Mutations in a minibinder against a Zixibacteria response regulatory domain

The starting design is a 64-residue minibinder with three helices, and it lays the first of them against a response regulatory domain-containing protein from unclassified candidate division Zixibacteria. Nothing here has been assayed: the structures and all effects on binding are computed.

Target: MKNILIVDDEEDIRSLYQCELEGEGYKTHSVASGEEALQFIGADTSVDLVILDIKMGLLDGLQVLERLRGMKSDLPVILNSAYSTYKNNFTSWLADAYLVKSPNLDELKTQVKELLAP

Starting design: SPEEMRARLIRVVALAIVRILKKRGLDKTASDEEILRMIRDFMREKGLNIDPYEVLRAVKEHLQ

Modelled complex:
Amino acid sequence: MKNILIVDDEEDIRSLYQCELEGEGYKTHSVASGEEALQFIGADTSVDLVILDIKMGLLDGLQVLERLRGMKSDLPVILNSAYSTYKNNFTSWLADAYLVKSPNLDELKTQVKELLAP
Amino acid sequence: SPEEMRARLIRVVALAIVRILKKRGLDKTASDEEILRMIRDFMREKGLNIDPYEVLRAVKEHLQ
Repeated sequence: MKNILIVDDEEDIRSLYQCELEGEGYKTHSVASGEEALQFIGADTSVDLVILDIKMGLLDGLQVLERLRGMKSDLPVILNSAYSTYKNNFTSWLADAYLVKSPNLDELKTQVKELLAP
Repeated sequence: SPEEMRARLIRVVALAIVRILKKRGLDKTASDEEILRMIRDFMREKGLNIDPYEVLRAVKEHLQ
């Protein structure tokens, strides 16, 4: 069973993504900040994929991504942003996919399935 | 500063190359020449003009 960490400061987004991804057969956890995400992953938890919001409070998702690559370079990361413009930031090259937030989660589910495929 | 941005770019490119190496199972077997080829290909794809030997050094530090 694959474990997905959802990192987003919006509770409604976390609840929606957990419901939808658990319906696909994944185990999920969610955190509200980049700092919490780093603590969760650093506690030697079983995380197979991260869905990571860019615009968050003190520590933004691009900073989290760069730190994660220093810690666990194998961990698949999907950037999930309200804006397409962060694709131009070279730190985004460290992500395995970049998605623009949408009420339709089909693309997110497809990317999760593809990145978790053996 | 421009120097800080360049250093961050080198680090980011190195981390991207390390990820590619690990995904391909080459992180413990790739020669410097093979890693340089990957760096140059990545730089060409992204339109980058940085010293590939600086990137190589950073890649090898991350592989330790």

Along the binder's first helix, Met5, Leu9, Val12 and Leu15 cover a largely hydrophobic target surface formed by Phe90, Thr91, Leu94 and Arg69. Binder Arg8 and Arg11 form salt bridges with target Glu66, while Arg19, Lys22 and Lys23 meet the target's loop residues Ser73, Asp74 and Asp96. From the second helix and the adjoining loop, binder Phe42, Lys46 and Leu48 gather around target Trp93. All mutations are in the binder, and each mutant is compared with the baseline, the best design up to that point.

(1) Changing alanine 16 to isoleucine, in the first helix, raises predicted affinity. Alanine only grazes target Leu94, whereas isoleucine rests against both Leu94 and Trp93, probably filling spare hydrophobic space. Binder Arg19 also settles against target Ser73 and loses its hydrogen bond to the Asp74 backbone. This mutant becomes the baseline.

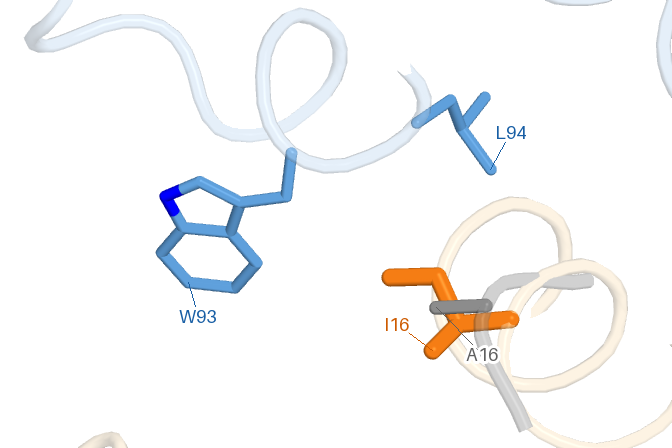
Alanine 16 to isoleucine beside target Trp93 and Leu94, with the old side chain gray, the new one orange and target residues blue. Dashes in these pictures mark polar contacts in a single prediction; a bond that most other predictions lack is treated as absent in the text.

(2) With methionine 5 to glutamate and histidine 62 to leucine, the design is predicted to bind better. Glu5 lies against target Phe90 as methionine did, and position 62, in the third helix, stays clear of the target. The contacts neither explain the gain nor assign it to one mutation. Both are carried forward.

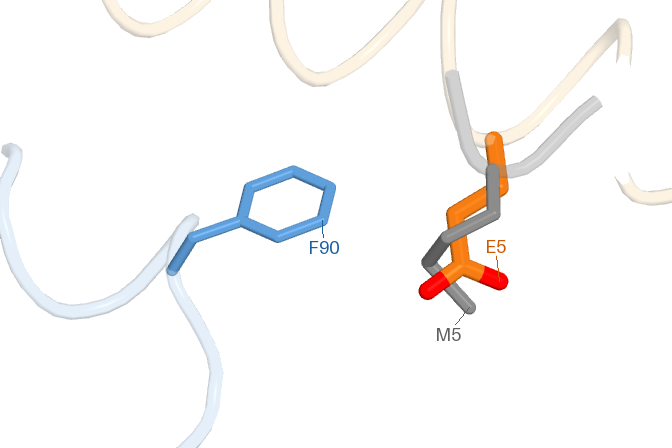
Methionine 5 to glutamate, with target Phe90.

(3) Tyrosine 53 to asparagine leaves predicted affinity about the same. Neither side chain at this third-helix position makes steady contact with the target, so the baseline keeps its tyrosine.

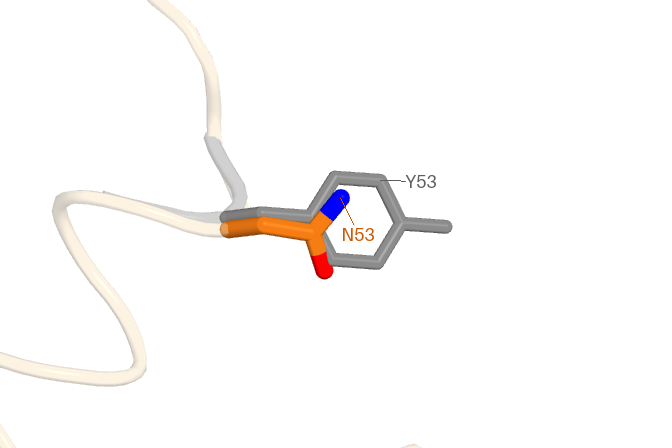
Tyrosine 53 to asparagine, with no target residue near enough to draw.

(4) The charge reversal of lysine 23 to glutamate makes little difference to predicted binding. The salt bridge to target Asp96 disappears and nothing replaces it, which suggests that this pairing at the edge of the interface contributes little. Lys23 stays.

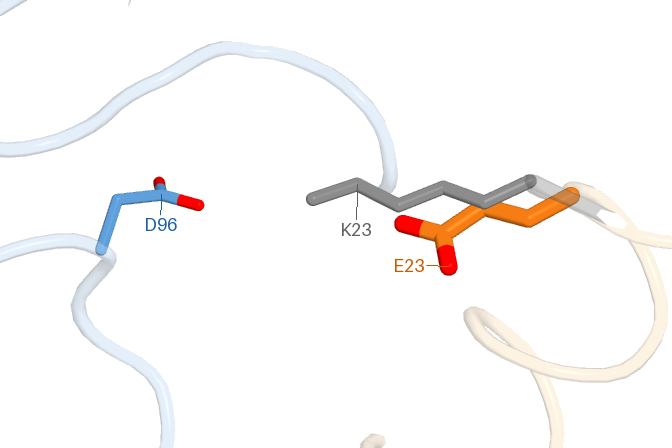
Lysine 23 to glutamate, with target Asp96.

(5) A mutant combining isoleucine 20 to arginine and lysine 23 to arginine is predicted to bind about as well as the baseline. Arg23 preserves the positive charge and the bridge to target Asp96, and position 20 has no lasting target contact in either form. Neither mutation is adopted.

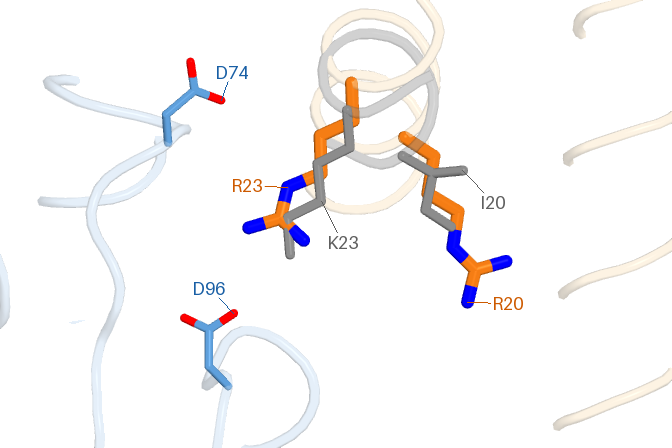
Lysine 23 to arginine and isoleucine 20 to arginine, with target Asp74 and Asp96.

(6) Leucine 15 to proline lowers predicted affinity sharply. Leucine sits against target Arg69 and Leu94, but the mutant cannot be placed reliably on the target. Proline lacks a backbone amide hydrogen, so it probably distorts the main binding helix as well as removing that packing.

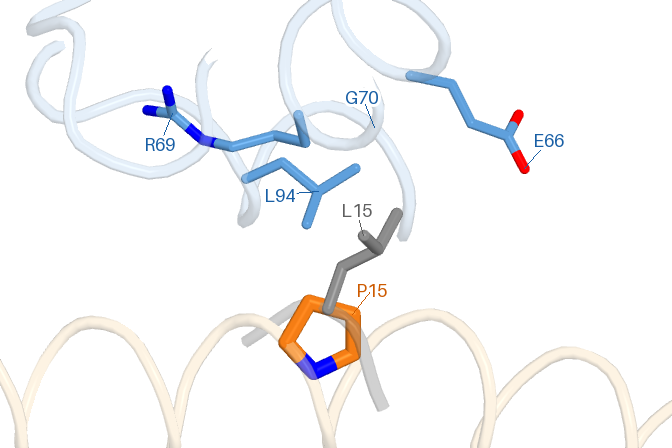
Leucine 15 to proline, with target Glu66, Arg69, Gly70 and Leu94.

(7) Predicted affinity is lower when isoleucine 16 to valine is paired with lysine 46 to methionine. Valine, one carbon shorter, still touches target Trp93 but no longer reaches Leu94, while Met46 lies on Trp93 as lysine did. The lost Leu94 contact is a plausible cause, though the two mutations are not separated.

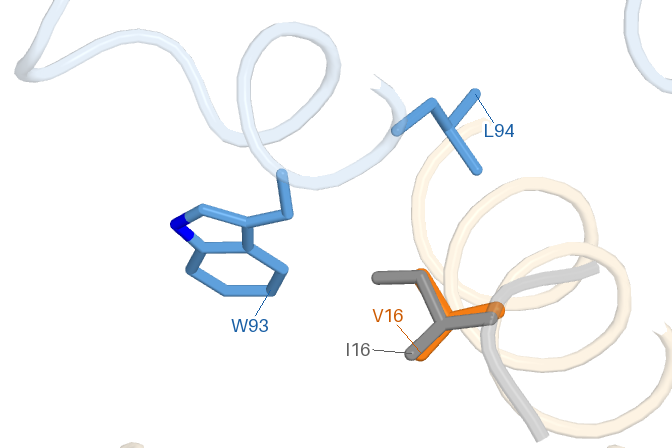
Isoleucine 16 to valine, with target Trp93 and Leu94.

(8) After leucine 9 to glutamine, the design is predicted to bind far worse. Leucine covers part of the target's Phe90 ring, and with glutamine no dependable binding arrangement emerges. A polar amide is probably a poor partner for this aromatic surface.

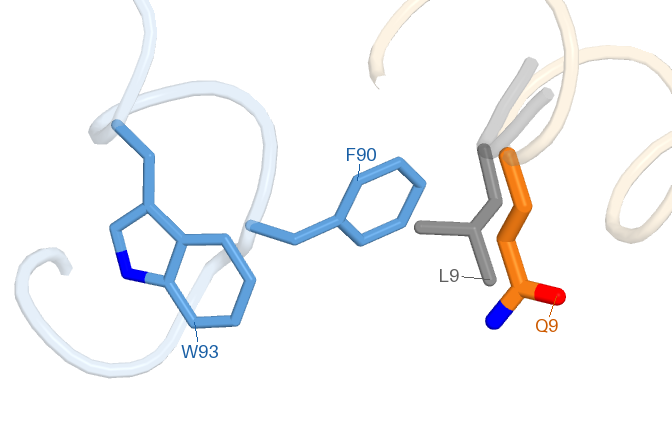
Leucine 9 to glutamine, with target Phe90 and Trp93.

(9) Valine 12 to leucine, together with lysine 23 to arginine, brings a large drop in predicted affinity. The binder's placement becomes uncertain, leaving its new contacts unknown. Val12 nestles among target Phe90, Thr91 and Leu94, and since Arg23 is tolerated in mutant 5, the likelier cause is a leucine too large for that space.

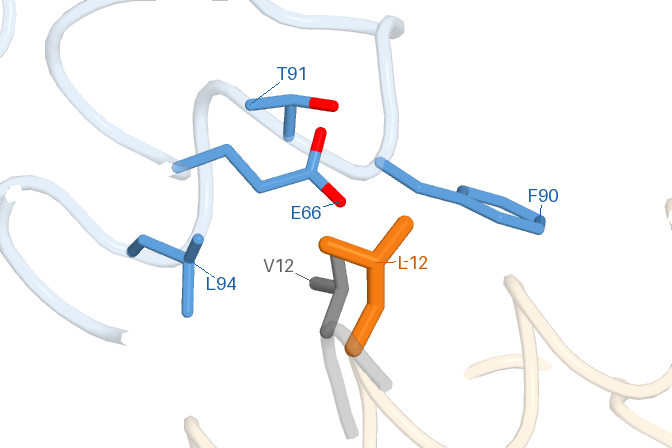
Valine 12 to leucine, with target Glu66, Phe90, Thr91 and Leu94.

(10) Returning glutamate 5 to methionine while changing isoleucine 16 to phenylalanine leaves predicted binding essentially level. Met5 keeps the contact with target Phe90. Despite its size, Phe16 only brushes Trp93 and Leu94, and binder Leu9 gains a contact with Trp93 that may compensate. The baseline is unchanged.

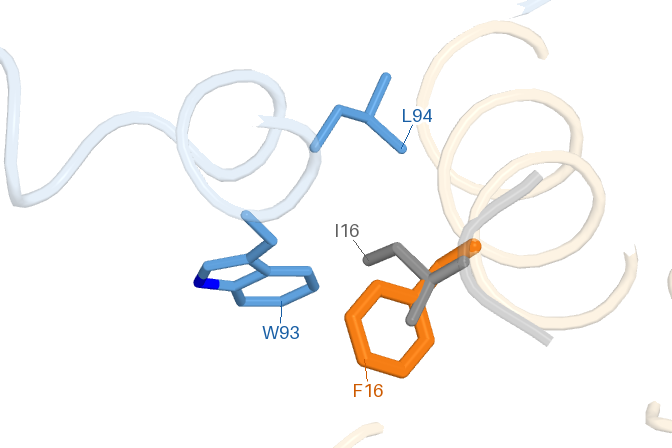
Isoleucine 16 to phenylalanine, with target Trp93 and Leu94.

(11) The combination of leucine 15 to phenylalanine, lysine 22 to arginine and phenylalanine 42 to leucine is predicted to bind worse. Phe15 keeps target Leu94 but loses Arg69, and Leu42 no longer meets Trp93. Position 22 merely skims Ser73 with either side chain. Three other binder contacts also go: Val12 with Thr91, Ile16 with Leu94, and Arg19 with Arg69. The packing appears to loosen broadly, with no single mutation shown to be responsible.

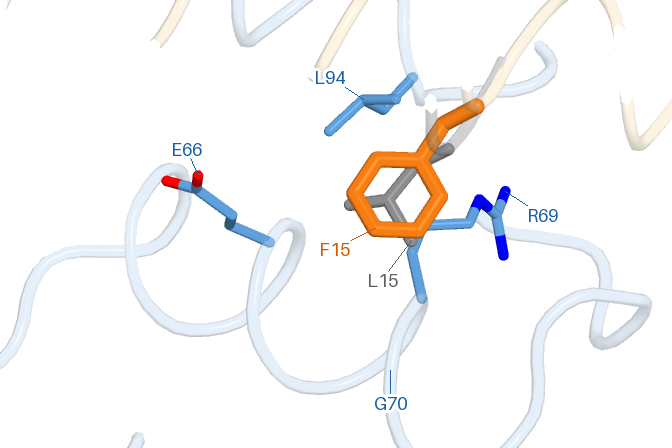
Leucine 15 to phenylalanine, with target Glu66, Arg69, Gly70 and Leu94.

(12) With valine 13 to isoleucine, lysine 23 to arginine and lysine 28 to aspartate, predicted affinity is higher. Arg23 now bridges to both Asp74 and Asp96 of the target, where lysine reached only Asp96. Position 13, in the first helix, and position 28, in a loop, remain off the interface. The extra bridge may help, but Arg23 brings no gain in mutant 5, so the credit belongs to the set. All three enter the baseline.

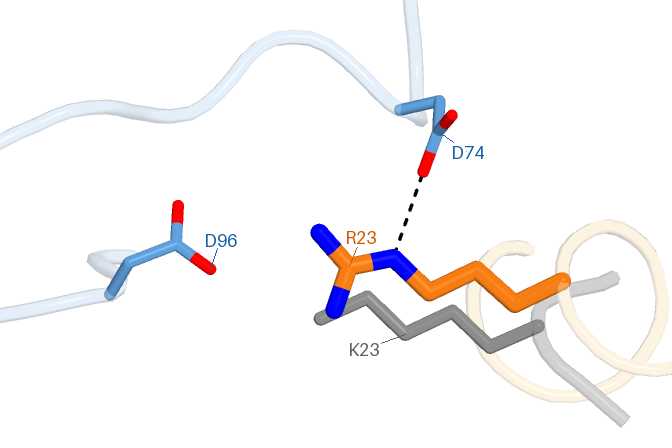
Lysine 23 to arginine, with target Asp74 and Asp96.

(13) Valine 12 to isoleucine with isoleucine 20 to arginine weakens predicted binding. Ile12 retains target Phe90, Thr91 and Leu94 and extends to Glu66, while position 20 again makes no steady contact. The added bulk at position 12 may crowd the interface.

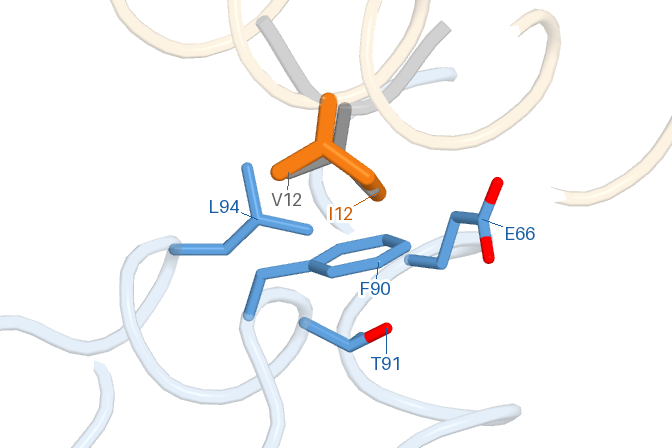
Valine 12 to isoleucine, with target Glu66, Phe90, Thr91 and Leu94.

(14) A mutant carrying valine 12 to isoleucine, aspartate 27 to glutamate and arginine 44 to lysine is predicted to bind worse. The latter two, in a loop and the second helix, conserve charge and stay out of contact with the target. Ile12 again reaches target Glu66, making it the likeliest source of the loss.

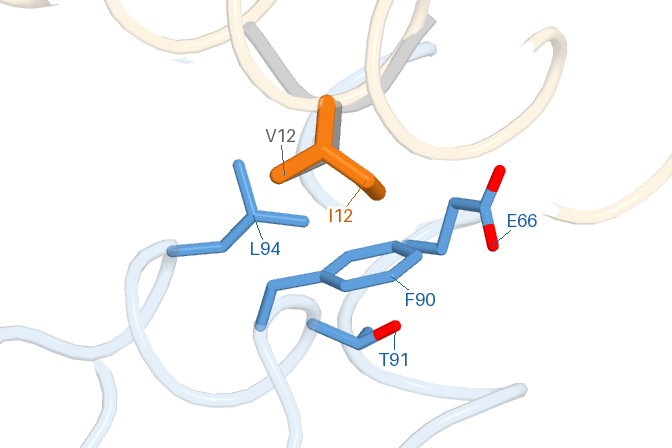
Valine 12 to isoleucine, shown among target Glu66, Phe90, Thr91 and Leu94.

(15) Predicted affinity falls steeply with glutamate 5 to proline, leucine 15 to arginine and phenylalanine 42 to alanine. The original residues touch target Phe90, Arg69 with Leu94, and Trp93, respectively, and the mutant has no trustworthy position on the target. Proline may disturb the helix, arginine would put like charge beside Arg69, and alanine removes a ring from Trp93. Any of these could contribute.

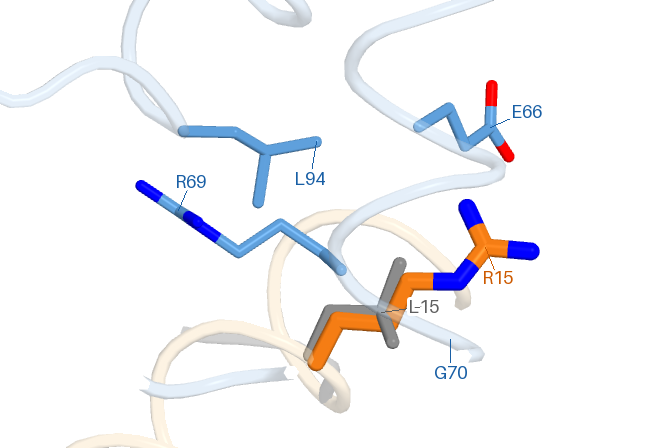
Leucine 15 to arginine, laid onto the baseline's pose, with target Glu66, Arg69, Gly70 and Leu94.

(16) Arginine 8 to histidine, leucine 9 to arginine and leucine 48 to alanine give a design predicted to bind much worse. His8 still touches target Phe90 and Glu66, but a hydrogen bond replaces the Glu66 salt bridge, and the bond to Thr91 is lost. Arg9 brings charge against Phe90, and Ala48 falls short of Trp93. Polar and hydrophobic contacts change together, so their shares are unknown.

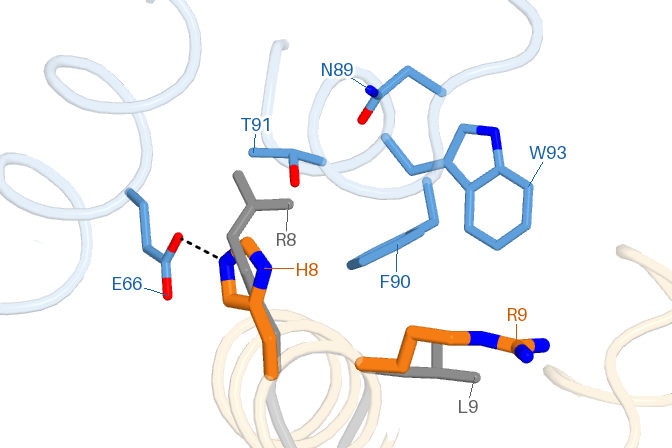
Arginine 8 to histidine and leucine 9 to arginine, with target Glu66, Asn89, Phe90, Thr91 and Trp93.

(17) On its own, valine 12 to isoleucine lowers predicted affinity. It keeps valine's three target contacts and adds Glu66, as in mutants 13 and 14, so this mutation could account for both of those losses. The site appears sized for valine, and touching more of the target does not imply a better fit.

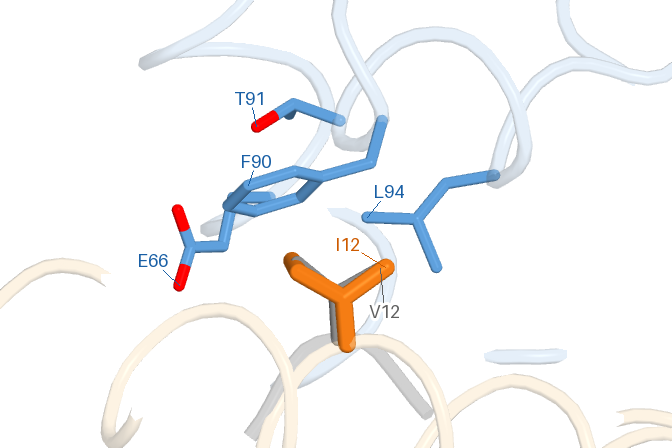
Valine 12 to isoleucine as a single mutation, with target Glu66, Phe90, Thr91 and Leu94.

(18) With glutamate 5 to threonine, arginine 8 to isoleucine and isoleucine 16 to leucine, predicted affinity is far lower. Thr5 and Leu16 keep their predecessors' target partners. Ile8 stays on Phe90 but can form neither the Glu66 salt bridge nor the Thr91 hydrogen bond. As in mutant 16, this points to Arg8, although it is never changed alone.

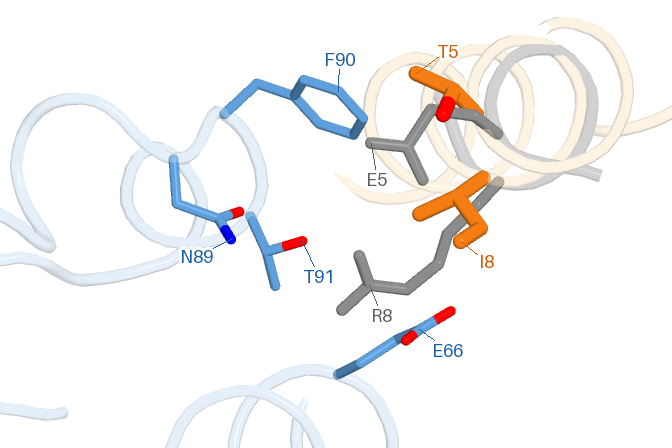
Arginine 8 to isoleucine and glutamate 5 to threonine, with target Glu66, Asn89, Phe90 and Thr91.

The best design overall is mutant 12, which differs from the start by Glu5, Ile13, Ile16, Arg23, Asp28 and Leu62. It is predicted to bind far better than the starting design, and its interface is modelled with confidence.

Final design: SPEEERARLIRVIALIIVRILKRRGLDDTASDEEILRMIRDFMREKGLNIDPYEVLRAVKELLQ

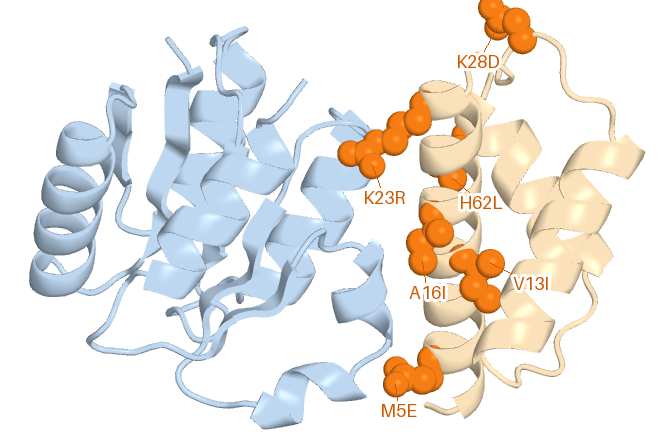
The final complex, with the target pale blue, the binder pale orange and side chains that differ from the start as orange spheres.

Against this target, the predictions favor an unbroken helix with closely fitted hydrophobic side chains: Leu9 on target Phe90, Val12 among Phe90, Thr91 and Leu94, Leu15 against Arg69 and Leu94, and Ile16 spanning Trp93 and Leu94. Binder Phe42, Lys46 and Leu48 complete the cover of Trp93, though none is tested singly.

Around this core, the favored design offers positive charge to the target's acidic residues. Arg8 and Arg11 pair with Glu66, Arg19 with Asp96, and Arg23 with Asp74 and Asp96. Arg8, which also bonds to Thr91, appears worth preserving, whereas positions 5 and 23 accept more than one kind of side chain. The predictions argue against enlarging Val12, putting a polar residue at position 9 or proline at position 15, and, less certainly, shortening Ile16 or the side chains around target Trp93.